The binder covers a surface of its target, a helix-turn-helix transcriptional regulator, where nonpolar helical side chains lie beside strands and loops. Charged residues border this patch, and exposed backbone groups offer partners for hydrogen bonds.

Target sequence: MKDVISGCSVEVAMNLIGGRWRLLIVSYLLEKPKRFSDLRRDIPAISQRMLTMDLRALEEAGVVQRTVYPEVPVKVVYNLTADGLRLVKVVEVVKELGLWLKQKQDPANG

Starting design, a 92-residue minibinder: MSEEERRRKVEELIRLAKELKEAVEGRTFSERLIVNQLYHYAGILIEIPSFAKTLLDQLEIVEEYLKSDDERVRELLKRIREVLEELREAEQ

In silico complex, binder last:
């Protein structure tokens, strides 16, 4: 039923940021532009294949840009686009959820 | 412009972005994060001068997030835009 609009909107969002790694990749790129090896270091659990696939998906969605810059030693960096930068509020809400979940697991904090 | 002048302007941009970070310390997480991003993205201009166009596109979003009648923030954003426009013009 297409008039389940909140469900449809959530599905559209999850098609972009769903999966284990995509939003995490976005969160690191919110800090600064990164090379592939930087992202592997940021996310030790991600395989090279998964990082490649997720970066490609984010690029195809217009959220991430892959750029080769010839004016310096050849550098390949990934950065957020202007559209990708709009995900900052999503990252904030997910981070707040993560902090709440951590507090549930820490009996000293209650 | 000369390479020395370009580097001086990039360093000025980085200083302005750092001042903006300080000016928004009391703001929401999203506002602080988007300004922190601007600061670190500005640093790429040291090595990749052609990134200026991308950073100008991103600055539009930063300006949208920081709509404010805080004069310090407005002046910093205005100066940041001016420096970035000069850097973009020098690349074209």
């Amino acid at each position: 039923m297409k008039d389940v609009i909140s469900g449809c909107s959530v599905e559209v969002a999850m098609n972009l940021i769903g999966g284990r790694w995509r939003l995490l990749i976005v969160s690191y790129l919110l800090e600064k532009p990164k090379r592939f090896s930087d992202l592997r270091r940021d996310i030790p659990a991600i395989s090279q294949r998964m990082l490649t696939m997720d970066l490609r998906a984010l690029e195809e969605a217009g959220v991430v840009q892959r750029t080769v810059y010839p004016e310096v030693p050849v550098k390949v960096v990934y950065n957020l686009t202007a559209d990708g930068l709009r995900l900052v509020k999503v990252v904030e809400v997910v981070k707040e959820l993560g902090l709440w979940l951590k507090q549930k697991q820490d009996p000293a904090n209650g | 412009m000369s390479e020395e002048e370009r580097r001086r302007k990039v360093e000025e941009l980085i200083r302005l972005a750092k001042e903006l970070k300080e000016a928004v310390e009391g703001r929401t997480f999203s506002e602080r994060l988007i300004v922190n991003q601007l600061y670190h993205y500005a640093g790429i201009l040291i090595e990749i001068p052609s990134f200026a166009k991308t950073l100008l596109d991103q600055l539009e979003i930063v300006e949208e997030y920081l709509k404010s009648d805080d004069e310090r923030v407005r002046e910093l954003l205005k100066r940041i835009r001016e420096v970035l426009e000069e850097l973009r013009e020098a690349e074209q």

At the start, the binder's second helix lay against target Leu30, Lys32, Pro33, Leu85 and Val88, with one end reaching Glu92 and Lys95. Its third helix covered the target from Asn79 to Lys89, and the connecting loop met target Tyr69. Each round altered the incumbent, meaning the best design up to that point. Nothing was measured in a lab: all structures were predicted, and each effect was judged by computation.

## Round 1: I61V

I61V, in the binder's third helix, came out ahead of the starting design in the prediction. Isoleucine had rested against target Ala82 and Leu85; valine kept both and also touched Arg86. Valine is similarly branched and nonpolar but a carbon smaller, which may have let the helix settle more comfortably. This variant became the incumbent.

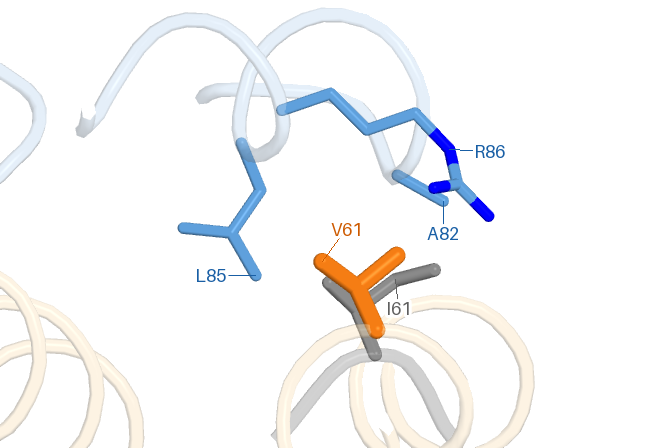
I61V beside target Ala82, Leu85 and Arg86, with the old side chain in gray, the new one in orange and target residues in blue. These views use one predicted model apiece and draw its polar contacts as dashes; only those that persist from model to model count as bonds in the text.

## Round 2: V61E

At the same position, V61E fell far behind in the prediction. Where valine had nestled against target Ala82, Leu85 and Arg86, the glutamate variant could not be placed reliably on the target. Burying a carboxylate beside alanine and leucine probably cost more than the nearby arginine could repay. Val61 stayed.

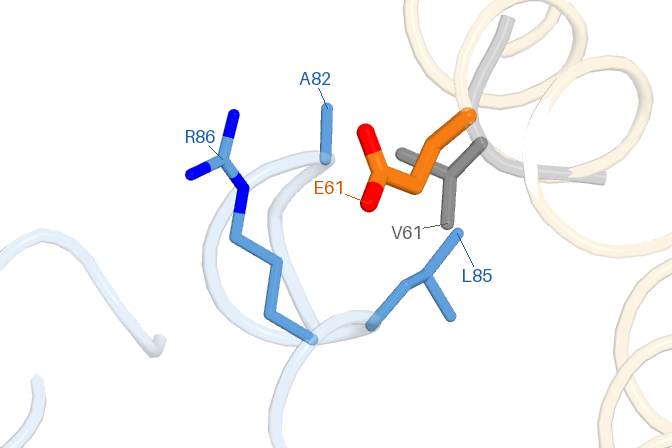
V61E with target Ala82, Leu85 and Arg86.

## Round 3: I34W/H40M

The second-helix pair I34W/H40M came out far behind and was dropped. Binder Ile34 had contacted target Leu85, and binder His40 had lain along target Lys32, but the variant had no dependable docked arrangement to compare. Tryptophan may have been too bulky for the space, although the effects of the two changes cannot be separated.

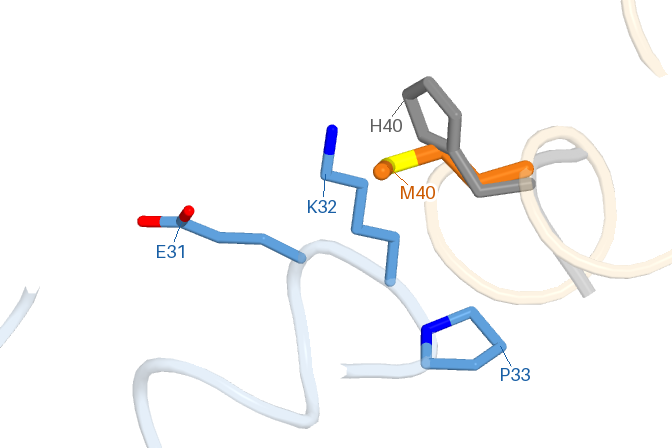
H40M, with the variant overlaid on the incumbent's pose, near target Glu31, Lys32 and Pro33.

## Round 4: Q58M

With Q58M in the third helix, the design trailed the incumbent. Glutamine had hydrogen-bonded to the backbone of target Leu80 while leaning on Leu85. Methionine made nonpolar contact with target Ala82 and Leu85, but has no amide to supply that bond. Its loss apparently outweighed a new one between binder Gln37 and the target's Leu29 backbone, and Gln58 was kept.

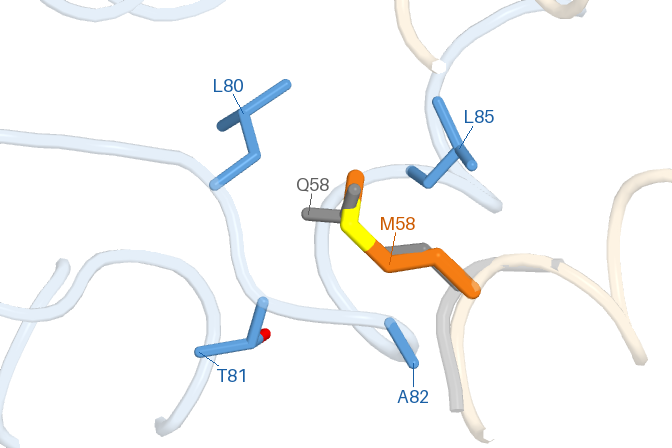
Q58M among target Leu80, Thr81, Ala82 and Leu85.

## Round 5: D57W

D57W, also in the third helix, put the design far behind in the prediction. Aspartate had only grazed target Ala82, and with tryptophan the binder's placement became uncertain. So faint an original contact explains little, though a large ring might not fit at this edge of the interface. The incumbent stood.

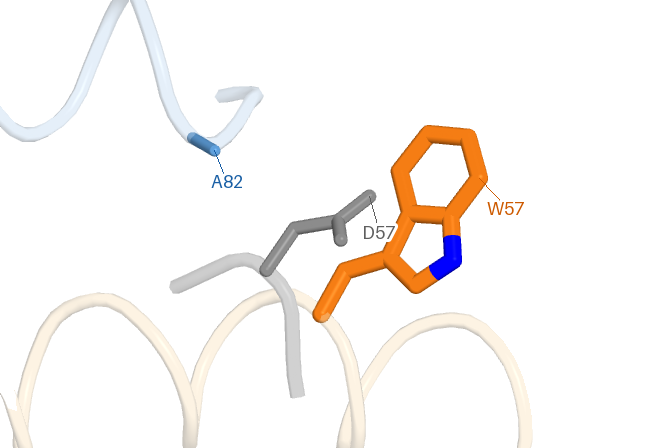
D57W next to target Ala82.

## Round 6: Y65K

Y65K came out about level with the incumbent. The tyrosine ring, on the third helix, had covered target Val88 and Lys89, whereas lysine hardly reached them. Elsewhere, binder Thr54 gained a hydrogen bond to target Gln65. Either the ring contributed little or the new bond made up for it. The change was not carried forward.

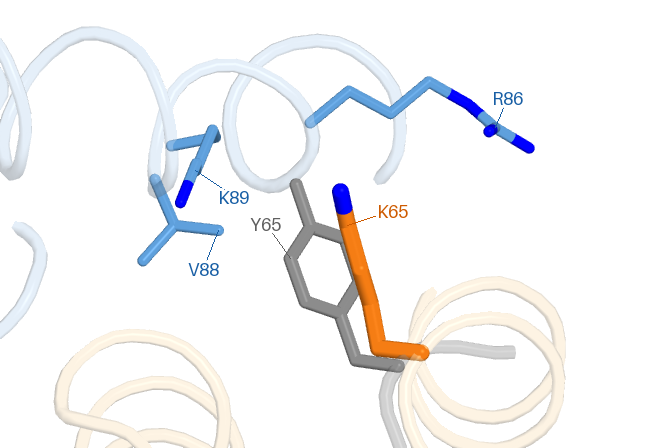
Y65K facing target Arg86, Val88 and Lys89.

## Round 7: Q37N

In the second helix, Q37N moved the design ahead and was adopted. Glutamine had sat against target Leu30 and Leu85. Asparagine, a methylene shorter, held on to Leu85 and hydrogen-bonded to the backbone of target Leu29 and Leu30. Binder Ile48 also reached target Thr67, and binder Thr54 bonded to target Gln65, suggesting that the shorter side chain allowed a closer fit more widely.

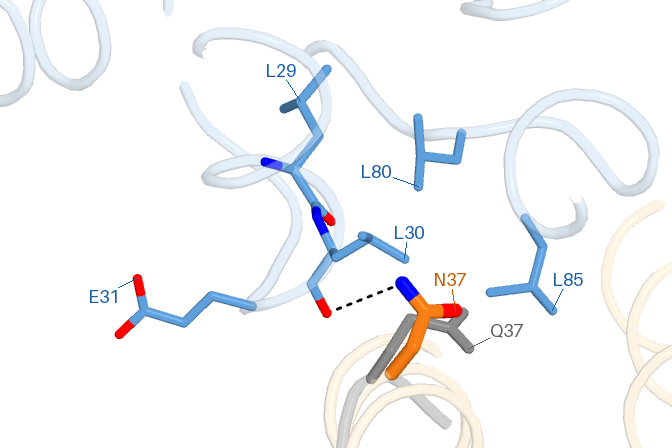
Q37N with target Leu29, Leu30, Glu31, Leu80 and Leu85.

## Round 8: I34F

The prediction placed I34F far behind the incumbent. Phenylalanine retained isoleucine's contact with target Leu85 and added Val88, but binder Ser30 and Tyr65 both lost touch with that valine. The rigid ring seems to have gained its contact by displacing its neighbours, in keeping with the suspicion about tryptophan in round 3. Ile34 remained.

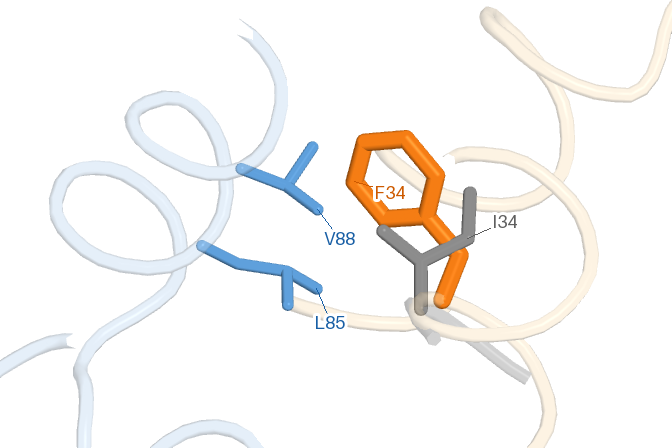
I34F against target Leu85 and Val88.

## Round 9: F51W

F51W, early in the third helix, finished far behind and was set aside. Both rings lay against target Asn79, so the visible differences were elsewhere. Binder Asn37 lost its bonds to the target's Leu29 and Leu30 backbone, while binder Ser30 left target Val88 and gained a backbone hydrogen bond to Glu92. The larger indole may have tilted the whole binder.

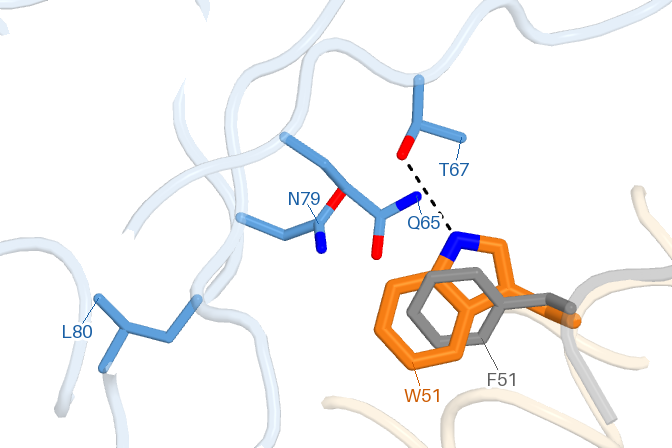
F51W near target Gln65, Thr67, Asn79 and Leu80.

## Round 10: I34V

I34V left the prediction essentially unchanged. Valine touched target Leu85, as isoleucine had, along with Val88, and binder Ile44 picked up target Tyr69. Set beside phenylalanine, this suggests that position 34 accepts compact, branched side chains more readily than rings. With no clear gain, the incumbent kept isoleucine.

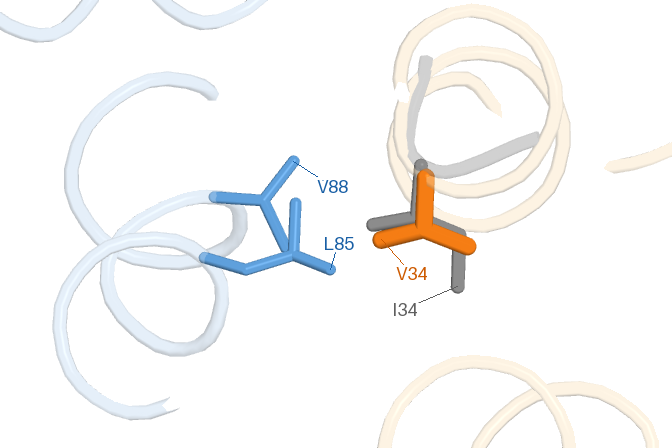
I34V alongside target Leu85 and Val88.

## Round 11: L33M/H40Q

Together, the second-helix changes L33M/H40Q came out ahead, giving a new incumbent. Methionine kept leucine's contact with target Leu30 and traded Val88 for Glu31. Glutamine stayed on target Lys32, where histidine had been, and also reached Glu31. Both new side chains are flexible and may follow this stretch of the target more closely, but neither can be credited alone.

Nearby, binder Phe29 gained target Val91, and binder Asn36 replaced Asn37 in bonding to the target's Leu30 backbone. Binder Ile48 lost contact with target Thr67.

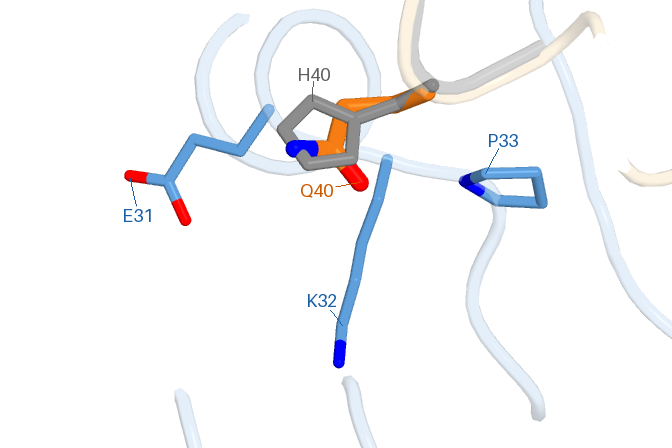
H40Q beside target Glu31, Lys32 and Pro33.

## Round 12: F29H

F29H, at the start of the second helix, came out behind. Phenylalanine had spread across target Val91, Glu92 and Lys95, while histidine merely brushed the last two. Glutamate and lysine have hydrocarbon stems, which probably suit a nonpolar ring better than a smaller, polar one. Among other shifts, binder Ser30 lost target Val88, and the bond to the target's Leu30 backbone passed from binder Asn36 back to Asn37. Phe29 was retained.

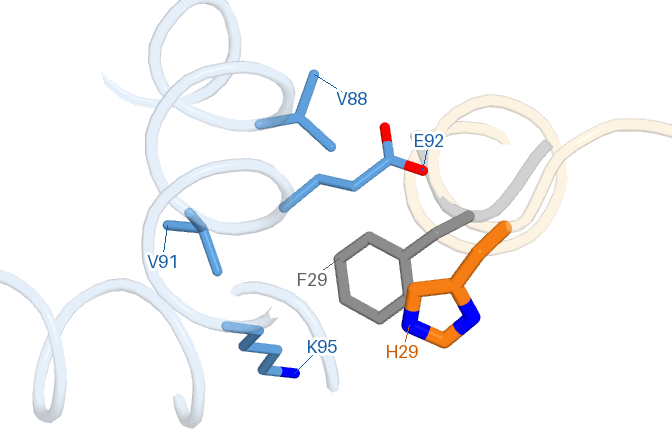
F29H with target Val88, Val91, Glu92 and Lys95.

## Round 13: I48A

The loop change I48A fell behind in the prediction and was not kept. Isoleucine had pressed against target Tyr69, which alanine's methyl group scarcely reached. Binder Asn36 and Asn37 also lost their bonds to the backbone of target Leu30 and Leu29, respectively. Nonpolar bulk in this loop may therefore help to steady the adjoining helix.

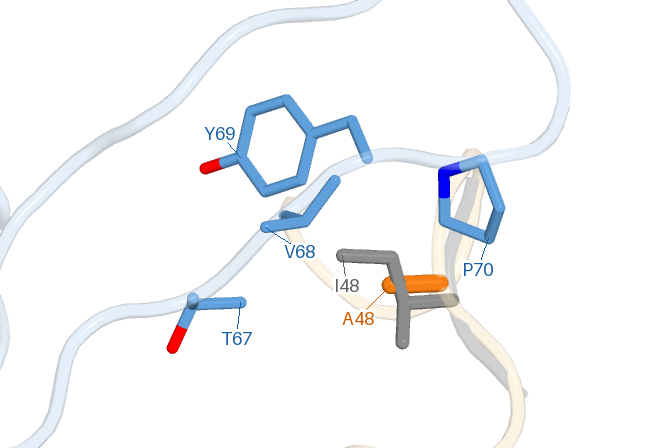
I48A near target Thr67, Val68, Tyr69 and Pro70.

## Round 14: Y41F/D57F

Y41F/D57F, with a change in each contacting helix, ended far behind the incumbent. Binder Tyr41 had hydrogen-bonded to the backbone of target Leu29 and Leu80 and touched Lys32, Pro33, Asn79 and Leu80. Phenylalanine, lacking the hydroxyl, kept only Asn79. Binder Phe57, like the aspartate before it, just skimmed target Ala82. A ring at 41 that cannot satisfy nearby backbone groups could be responsible, but so could an aromatic at 57, given round 5. Neither change was kept.

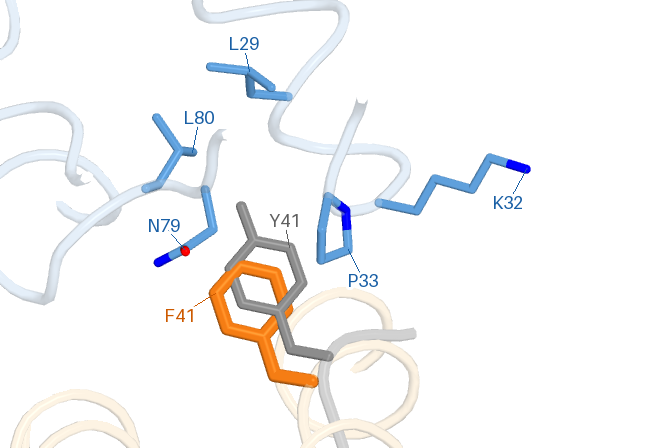
Y41F among target Leu29, Lys32, Pro33, Asn79 and Leu80.

## Round 15: N37I

N37I ran roughly even with the incumbent. Isoleucine gave up asparagine's hydrogen bond to the target's Leu29 backbone, kept Leu85 and added nonpolar contact with Leu30. Packing apparently could stand in for the bond, so the shorter reach that both residues have relative to glutamine may matter more than polarity. Asn37 stayed in place.

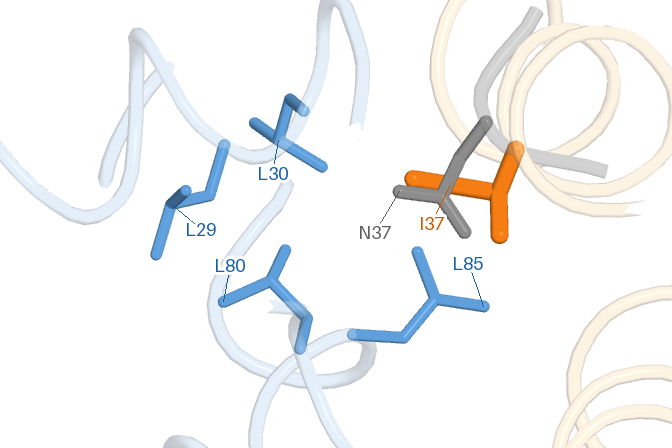
N37I with target Leu29, Leu30, Leu80 and Leu85.

## Round 16: E47K

Reversing a charge at the end of the second helix, E47K came out neither ahead nor behind. Both side chains lay on target Tyr69, and lysine turned a like-charge approach to target Glu71 into a salt bridge. Such pairs often add little when exposed to water, which may have been the case here. The incumbent kept Glu47.

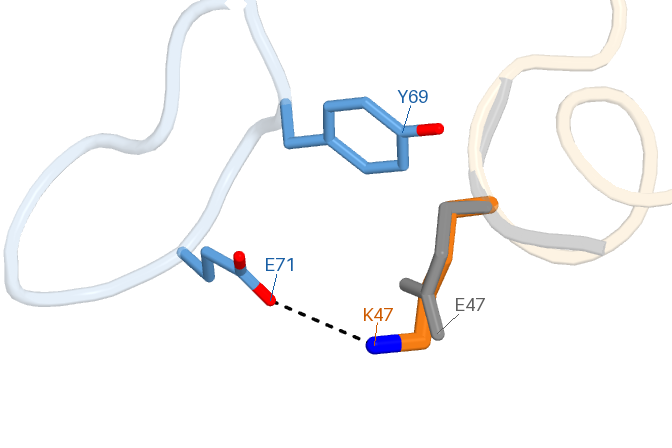
E47K beside target Tyr69 and Glu71.

## Round 17: Y41N/G43K

Y41N/G43K, both in the second helix, pulled ahead in the prediction and became the incumbent. Asparagine kept only target Pro33 from tyrosine's broad set of contacts, giving up the backbone bonds to Leu29 and Leu80. Position 43 had no consistent target contact as either glycine or lysine. Binder Gln40 also lost target Glu31, and binder Gln58 lost target Ala82.

The contacts do not explain this gain. Replacing glycine with helix-favoring lysine might have stabilized the binder, but neither change was tried alone.

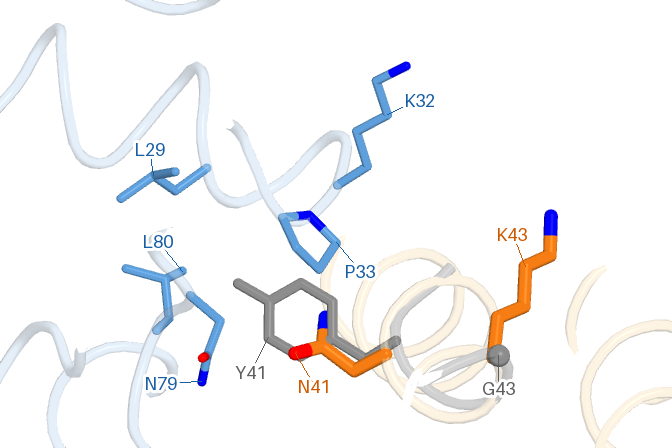
Y41N/G43K with target Leu29, Lys32, Pro33, Asn79 and Leu80.

## Round 18: T28R/N41L

T28R/N41L came out behind, leaving the incumbent in place. In a binder loop, threonine had hardly met target Glu92, whereas arginine formed a salt bridge with it, and binder Phe29 added a backbone hydrogen bond to the same residue. Leucine kept asparagine's contact with target Pro33 and added Asn79, but binder Ile44 lost Pro33. That loss may have mattered, although the contacts, mostly gains, give no clear cause and implicate neither change alone.

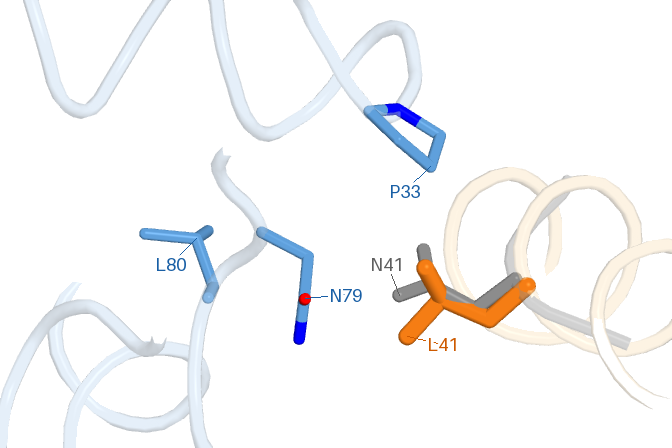
N41L near target Pro33, Asn79 and Leu80.

## The resulting design

The best design overall was the one from round 17, carrying L33M/Q37N/H40Q/Y41N/G43K/I61V. It came out far ahead of the start, with a confidently predicted interface.

Final sequence: MSEEERRRKVEELIRLAKELKEAVEGRTFSERMIVNNLYQNAKILIEIPSFAKTLLDQLEVVEEYLKSDDERVRELLKRIREVLEELREAEQ

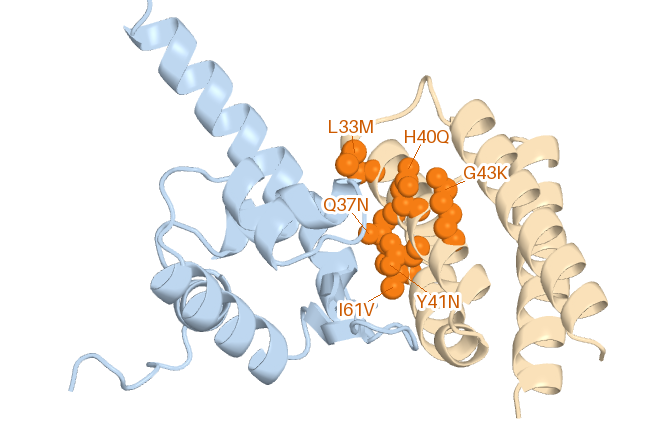
The whole final complex, with the target in pale blue, the binder in pale orange and side chains that differ from the start as orange spheres.

## What the target wants from a binder

The predictions favor compact nonpolar side chains around target Leu85: valine at binder position 61, and isoleucine or valine at 34. Toward the ends of the interface they favor more substantial nonpolar contact, with binder Phe29 over target Val91, Glu92 and Lys95, binder Ile48 on target Tyr69, and binder Phe51 on target Asn79.

In the modelled complex, binder amides met the target's exposed backbone: Gln58 at target Leu80, and Asn36 and Asn37 along target Leu29 to Glu31, although isoleucine served about as well at 37. On the binder, Met33 with Gln40 and Asn41 with Lys43 were favored as pairs, with their individual shares unknown. Positions 47 and 65 accepted lysine without clear benefit.

The predictions argue against glutamate at 61, aromatic rings at 34 or 57, and tryptophan at 51, all of which fell far behind. Less severely, they disfavor histidine at 29, alanine at 48 and methionine in place of the amide at 58.